An arginine sat in a loop just past the end of a strand, on a patch of the target rich in positively charged side chains. The target was a thioesterase superfamily protein from Enterobacterales, and the binder was an antibody Fv with heavy and light chains. All structures and changes in binding were computed, and none was checked by experiment.

Target sequence: MRDASWRAEIERVVSFHDCDPMGVVWDGNYFRYFEVAREALLRSINYSYAEMSASGYVWPVVDTRVKYRLPLRCEEAIRVEASISEYENRLRIDYVIRNAAGQVTTKAHTLQVAFSASTQQMCFVSPDILLQRLGVSSLFVCSACC

Starting design: VH: QVQLQESGPGLVKPSETLSLTCTVSGFSISSSDLHWVRQAPGKGLEWLGVISGSGSANYNTPFTSRLTISVDTSKNQFSLKLSSVTAADTAVYYCAREEGDVLLHWGQGTLVTVSS VL: EIVLTQSPDFQSVTPKEKVTITCRASQSVKDYLHWYQQKPDQSPKLLIKHATELASGIPSRFSGSGSGTDFTLTINSLEAEDAATYYCQQDDSLPFTFGQGTKLEIK

Predicted starting complex, target first:
Amino acid sequence: MRDASWRAEIERVVSFHDCDPMGVVWDGNYFRYFEVAREALLRSINYSYAEMSASGYVWPVVDTRVKYRLPLRCEEAIRVEASISEYENRLRIDYVIRNAAGQVTTKAHTLQVAFSASTQQMCFVSPDILLQRLGVSSLFVCSACC
Amino acid sequence: QVQLQESGPGLVKPSETLSLTCTVSGFSISSSDLHWVRQAPGKGLEWLGVISGSGSANYNTPFTSRLTISVDTSKNQFSLKLSSVTAADTAVYYCAREEGDVLLHWGQGTLVTVSS
Amino acid sequence: EIVLTQSPDFQSVTPKEKVTITCRASQSVKDYLHWYQQKPDQSPKLLIKHATELASGIPSRFSGSGSGTDFTLTINSLEAEDAATYYCQQDDSLPFTFGQGTKLEIK
């Protein structure tokens, strides 16, 4: 289930330092764009990385997929949208980058799984705190989930 | 439920413009990537192009001079115009929608024959 | 443009046997390779996404493997309803491209 409010968008101009000698964004720098958009999204639901840590969890990224359908060019204005598409067993965030022409250039997602600081275990059911911050109803508390 | 339905004339004369419409329901057209794919009789699938919900399109290279894809959000439609058609453009034309970054939802297809 | 070459073009197969179809890409597409089934007079149907992920509602006798340039679709214990043409498709980059297709018939 997806809620339209579980999204954020950032705008930026591709800097010279993001680009390779051919004037296109180097693959590694895309993750910086995703991170900024993800941070904006998490702040918008009041569950930033600092709040995640304060709740007793770290949320390592365990998988990332990126489709580089069109290149991004130096000095191009871009929009990076992040949205939550899964939350029950893992936190999946989808990313879409659009160039100045409005064309989708990049589609990606990250998967994060909660790791409980107190039990030192990965949580295969997301902690209730995530559901609370998303504003979804928690029907029960799973003591075995973390 | 997601549905896509192609419509348009089944016969087009050579040198004229092939015009098709895909009518959609069950999803927001403005947030979707929508594709046209065709298949000549007895042949494989050929990707024609994509339009984003913002109205920006990308076309397969052989079609860049002849193909226009557009969207009309008020009618829940997106469309294809292919100009200067020849017999080589005879095909079944499919509209398709990306979901989960794959072409998951397809229309039933419509045959367009280019003949005098 | 990324060319996808399937093998074989055609295969006649006995029910209950294992079928293997290959797809070779002209350059790496990572795991952005998908498999479709198309029955006569029907639209394509997604079977496998991202090389190995079974699509919703697809029987478990279908499986996919591979990454990079070499991909395989496997049908374990072929059923009569599996007579169809199978296509691989990449979406790593535009333009999207399809393999030429593999037609399976039942003996």

Numbering ran sequentially along each chain. Each mutant was built from, and compared with, the best design so far, called the reference.

## Mutant 1: heavy Ser56Ala

What heavy Ser56Ala produced was much tighter predicted binding. The starting design could not be placed reliably on the target, whereas the mutant settled with this CDR-H2 alanine against target Gly102 and Gln103. A methyl group probably suited that close approach better than a hydroxyl, which is costly to strip of water. This became the reference.

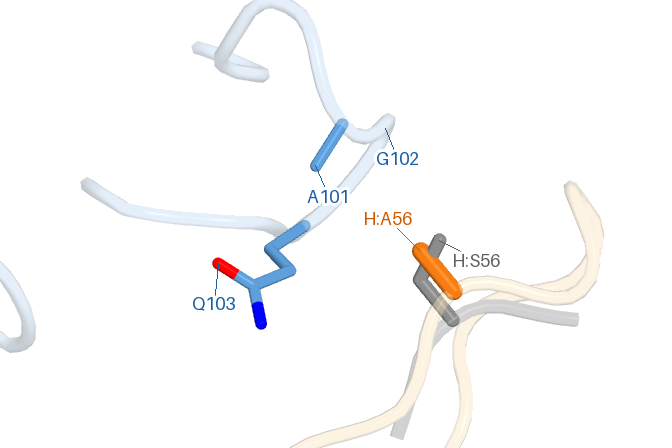
Heavy Ser56Ala beside target Ala101, Gly102 and Gln103, with the old side chain gray, the new one orange and target residues blue. Each close-up shows one of several predicted models, with close polar atoms joined by dashes; the description keeps to bonds found in a majority of the models.

## Mutant 2: heavy Ser52Tyr

As far as modelled binding went, heavy Ser52Tyr was beneficial. The serine's hydrogen bond to the backbone of target Gly102 gave way to tyrosine packing against target Gln103 and Val104, and heavy Ser54 and Asn58 also gained packing on that loop. The broader contact apparently outweighed a lost salt bridge between light Glu53 and target Arg65. The swap was kept.

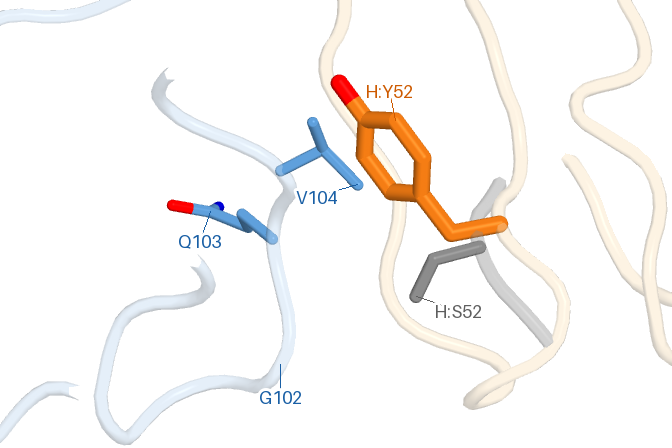
Heavy Ser52Tyr with target Gly102, Gln103 and Val104.

## Mutant 3: light Leu94Gly

Light Leu94Gly: a far worse binder, by prediction. In CDR-L3, the leucine had rested on target Leu70 while its backbone hydrogen-bonded to that of target Arg69. Glycine, with no side chain and a looser backbone, may have undermined both. No dependable pose remained, and leucine stayed.

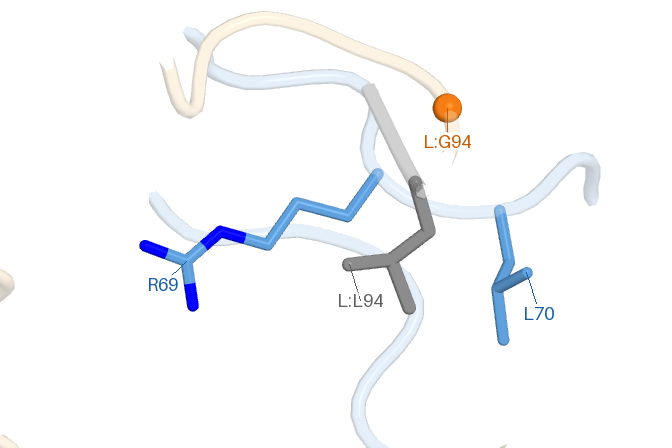
Light Leu94Gly with target Arg69 and Leu70.

## Mutant 4: light Phe96Met

The light Phe96Met mutant seemed, in the model, to bind less strongly than the reference. Phenylalanine had lain against target Arg69, which methionine only grazed, and heavy Asp101 lost its backbone hydrogen bond to that arginine. A flat ring, plausibly the better support for arginine's flat charged group, was retained.

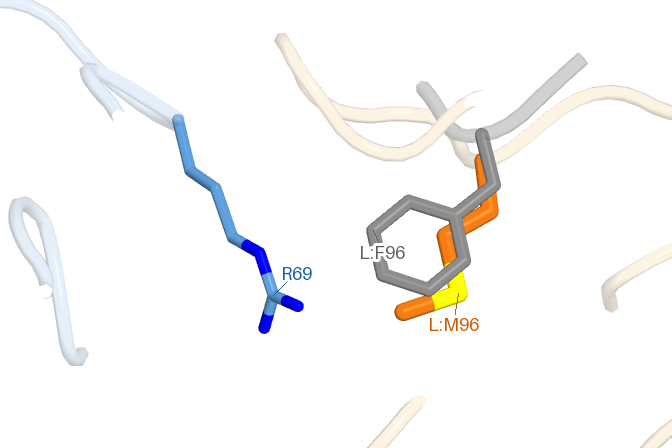
Light Phe96Met with target Arg69.

## Mutant 5: heavy Asp101Phe/light Asp92Ala

With heavy Asp101Phe/light Asp92Ala, the antibody was predicted to bind less tightly. The CDR-H3 phenylalanine packed against target Asp94, Lys107 and Ala108, but gave up the aspartate's salt bridge to target Lys107 and backbone hydrogen bond to target Arg69. Light position 92 stayed marginal, and light Glu53 regained target Arg65. Lost charge pairing was a likely cause, though neither swap was tested alone. Both were dropped.

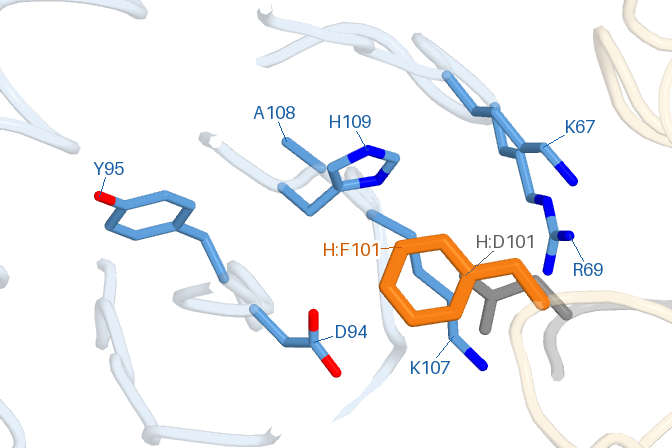
Heavy Asp101Phe among target residues including Lys67, Arg69, Asp94 and Lys107.

## Mutant 6: heavy Glu98Gln/light Tyr32Gln

Heavy Glu98Gln/light Tyr32Gln was expected to lower affinity sharply. The glutamate had formed salt bridges with target Arg69 and Lys107, while the tyrosine had hydrogen-bonded to the backbone of target Val66 and leaned on Val66 and Lys67. The mutant had no trustworthy pose and was discarded. Neutralizing the glutamate was a plausible cause, but the pair could not establish it.

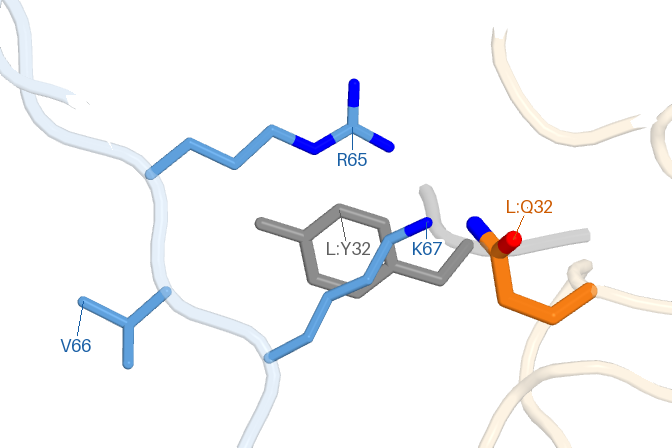
Light Tyr32Gln with target Arg65, Val66 and Lys67.

## Mutant 7: light Asp92Ser/Ser93Lys

What light Asp92Ser/Ser93Lys produced was tighter computed binding. Both positions had only brushed the target. Position 92 still did, but the new lysine hydrogen-bonded to the backbone of target Tyr68, which may have helped. Evidently a basic site did not need an acid at every nearby position. Both swaps were carried forward.

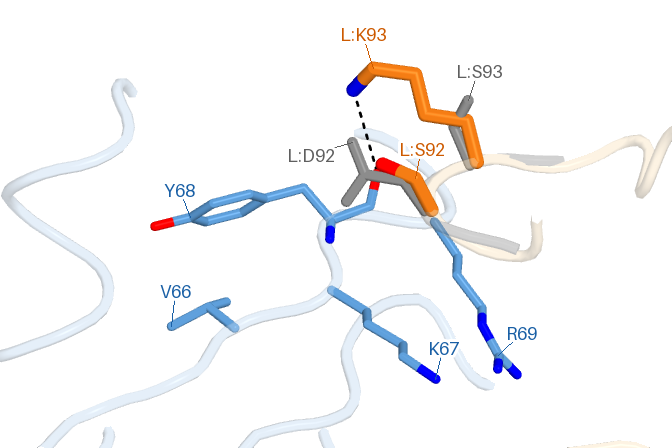
Light Asp92Ser/Ser93Lys with target Val66, Lys67, Tyr68 and Arg69.

## Mutant 8: heavy Asp33Tyr/light Tyr32His

For predicted binding, heavy Asp33Tyr/light Tyr32His was severely detrimental. It removed an aspartate paired with target Lys107 and put a smaller ring where tyrosine had met target Val66 and Lys67. No reliable complex emerged to show which mattered more, and the reference stood.

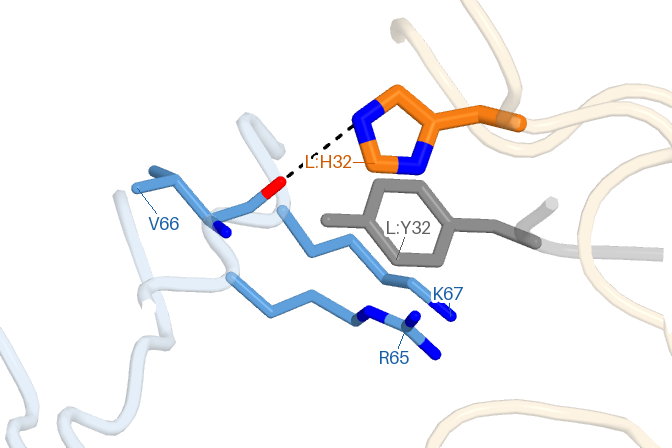
Light Tyr32His with target Arg65, Val66 and Lys67.

## Mutant 9: light Tyr32Phe/Ser92Ile

Light Tyr32Phe/Ser92Ile: no appreciable change in modelled binding. Lacking a hydroxyl, phenylalanine lost the hydrogen bond to target Val66 but extended its packing to target Arg65. Isoleucine gained backbone hydrogen bonds with target Tyr68 and Arg69, while light His50 and Lys93 lost hydrogen bonds to the target. Gains and losses seemingly cancelled, and the pair was not adopted.

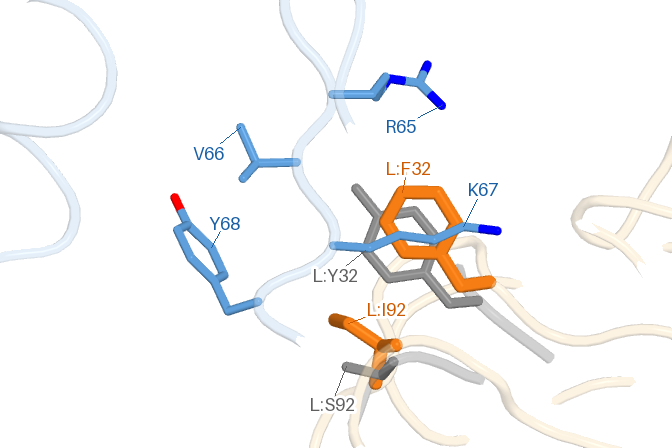
Light Tyr32Phe/Ser92Ile with target Arg65, Val66, Lys67 and Tyr68.

## Mutant 10: heavy Ser54Thr

The heavy Ser54Thr mutant seemed, by computation, to bind about as strongly as the reference. Threonine, like serine, touched target Gly102 and hydrogen-bonded to its backbone. The extra methyl added nothing evident, so serine remained.

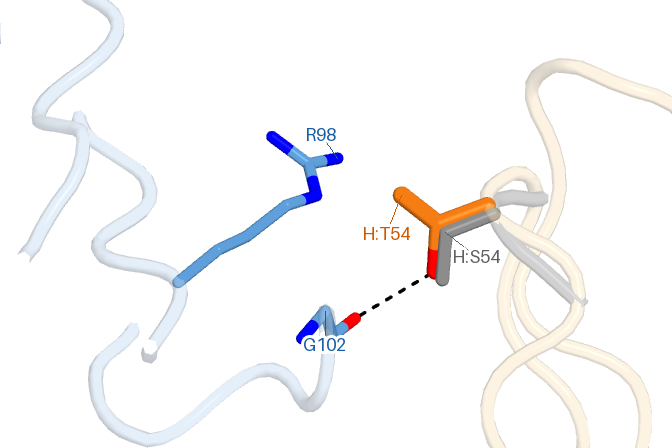
Heavy Ser54Thr with target Arg98 and Gly102.

## Mutant 11: heavy Asp33Tyr

With heavy Asp33Tyr alone, the modelled antibody appeared to bind less tightly. Packing against target Val104 and Lys107 replaced the salt bridge to Lys107, apparently a poor trade, and heavy Asp101 lost its backbone bond to target Arg69. The decline was milder than in mutant 8, hinting that histidine had added harm there, although the references differed. Aspartate stayed.

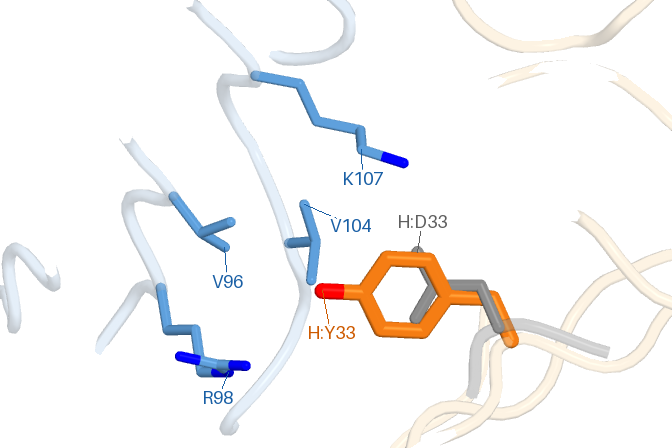
Heavy Asp33Tyr with target Val96, Arg98, Val104 and Lys107.

## Mutant 12: light Asp91Trp

Light Asp91Trp was expected to cut affinity drastically. The aspartate had nestled against target Lys67 and Arg69, forming salt bridges with both and a backbone hydrogen bond to Arg69. Bulky, neutral tryptophan could not pair with those charges and probably crowded them. The mutant found no convincing pose and was rejected.

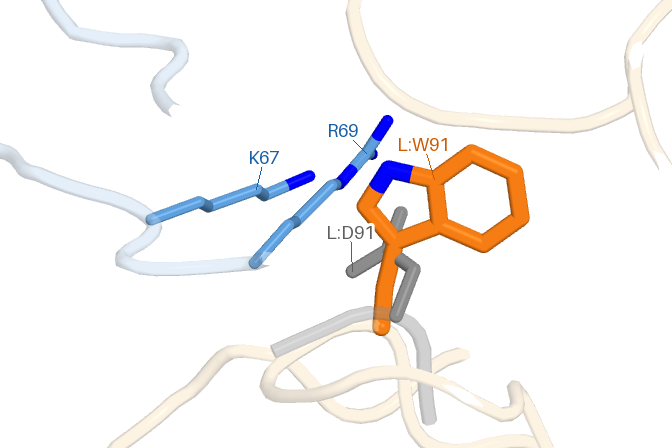
Light Asp91Trp, laid onto the earlier design's pose, with target Lys67 and Arg69.

## Mutant 13: heavy Asn58Ser/light Tyr32Phe

What heavy Asn58Ser/light Tyr32Phe produced was essentially unaltered predicted binding. Serine hydrogen-bonded to target Gln103 where asparagine had packed, and phenylalanine again traded the bond to target Val66 for contact with target Arg65. As in mutant 9, the tyrosine hydroxyl looked dispensable. The reference was unchanged.

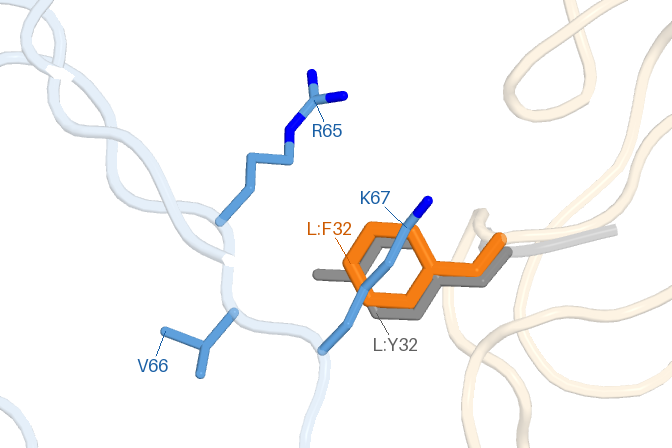
Light Tyr32Phe with target Arg65, Val66 and Lys67.

## Mutant 14: light Tyr32Arg/Ser92Gln

As far as computed binding went, light Tyr32Arg/Ser92Gln was highly detrimental. Tyrosine had lain along target Val66 and Lys67, while serine had scarcely reached the target. Arginine may have been repelled by target Arg65 and Lys67, but with no settled pose and a second swap present, that remained conjecture. Neither was kept.

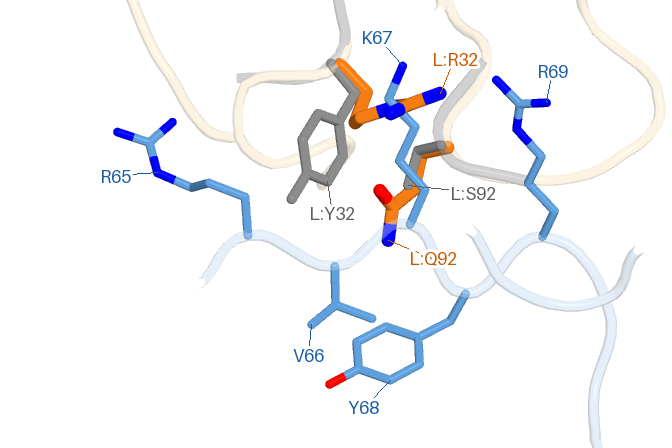
Light Tyr32Arg/Ser92Gln, laid onto the earlier design's pose, with target Arg65 through Arg69.

## Mutant 15: heavy Val102Thr/light Tyr32Gln

Heavy Val102Thr/light Tyr32Gln: a better binder, as modelled. Glutamine preserved the hydrogen bond to target Val66 and the packing on target Lys67. Threonine skimmed that lysine, where valine had made no lasting contact. Nearby, heavy Asp101 moved its salt bridge from target Lys107 to Lys67, and heavy Gly100 gained a backbone hydrogen bond to target Lys107. This rearrangement may have supplied the gain, and glutamine's acceptability here pointed to heavy Glu98Gln as the trouble in mutant 6. The pair entered the reference.

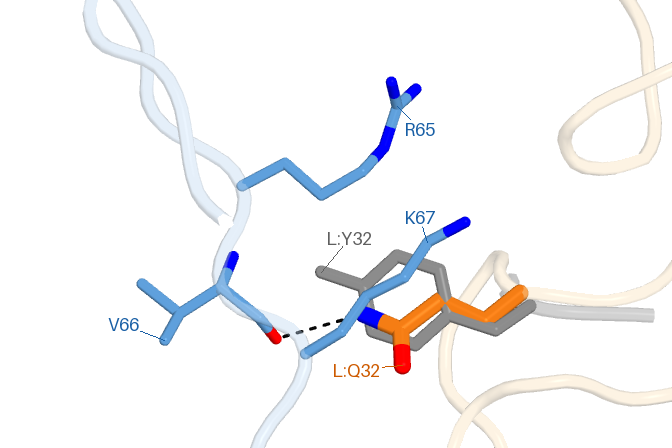
Light Tyr32Gln with target Arg65, Val66 and Lys67.

## Mutant 16: heavy Asp33Met/light Asp31Trp

Heavy Asp33Met/light Asp31Trp was expected to lower affinity greatly. The aspartates had formed salt bridges with target Lys107 and Arg65, respectively. Their replacements still packed there, but presumably could not make up for the missing charges, and heavy Ala56 and Asn58 lost their packing on target Gln103. Both swaps were set aside.

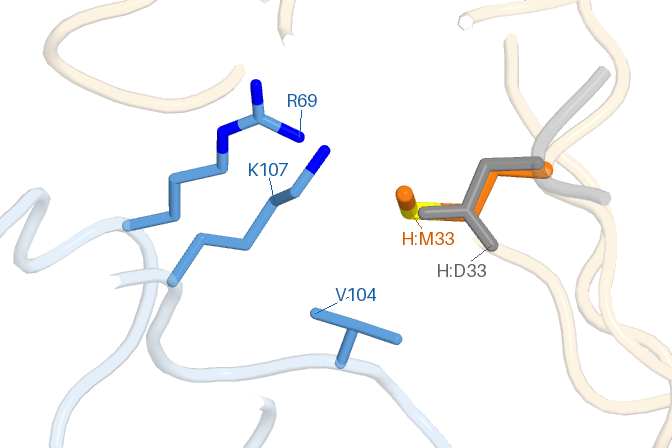
Heavy Asp33Met with target Arg69, Val104 and Lys107.

## The resulting design

The best design was mutant 15, predicted to bind far better than the start. It carried heavy Ser52Tyr/Ser56Ala/Val102Thr and light Tyr32Gln/Asp92Ser/Ser93Lys.

Final design: VH: QVQLQESGPGLVKPSETLSLTCTVSGFSISSSDLHWVRQAPGKGLEWLGVIYGSGAANYNTPFTSRLTISVDTSKNQFSLKLSSVTAADTAVYYCAREEGDTLLHWGQGTLVTVSS VL: EIVLTQSPDFQSVTPKEKVTITCRASQSVKDQLHWYQQKPDQSPKLLIKHATELASGIPSRFSGSGSGTDFTLTINSLEAEDAATYYCQQDSKLPFTFGQGTKLEIK

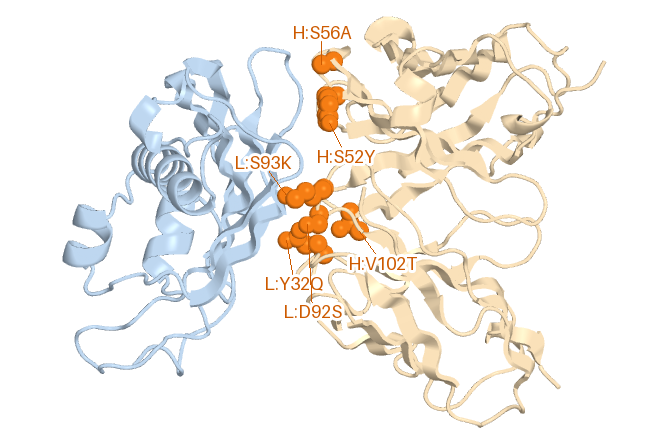
The whole final complex, with the target pale blue, the binder pale orange and side chains that differ from the start as orange spheres.

The predictions favored acids placed directly against the target's basic residues: heavy Asp33 at Lys107, heavy Glu98 at Arg69 and Lys107, heavy Asp101 at Lys67, light Asp91 at Lys67 and Arg69, and light Asp31 at Arg65. Single swaps supported this for heavy Asp33 and light Asp91, while the others were tested only in pairs.

Around those charges, they favored a ring at light 96 against target Arg69, leucine at light 94 against target Leu70, and tyrosine at heavy 52 with a small alanine at heavy 56 along the target loop from Gly102 to Val104. Light 32 accepted tyrosine, phenylalanine or glutamine, the last doing best alongside heavy Thr102. Light Ser92 and Lys93 were favored together, and heavy 54 and 58 tolerated modest changes. The things to avoid were trading a salt bridge for hydrophobic bulk, removing the packing side chains of CDR-L3 and, less certainly, putting arginine or histidine at light 32.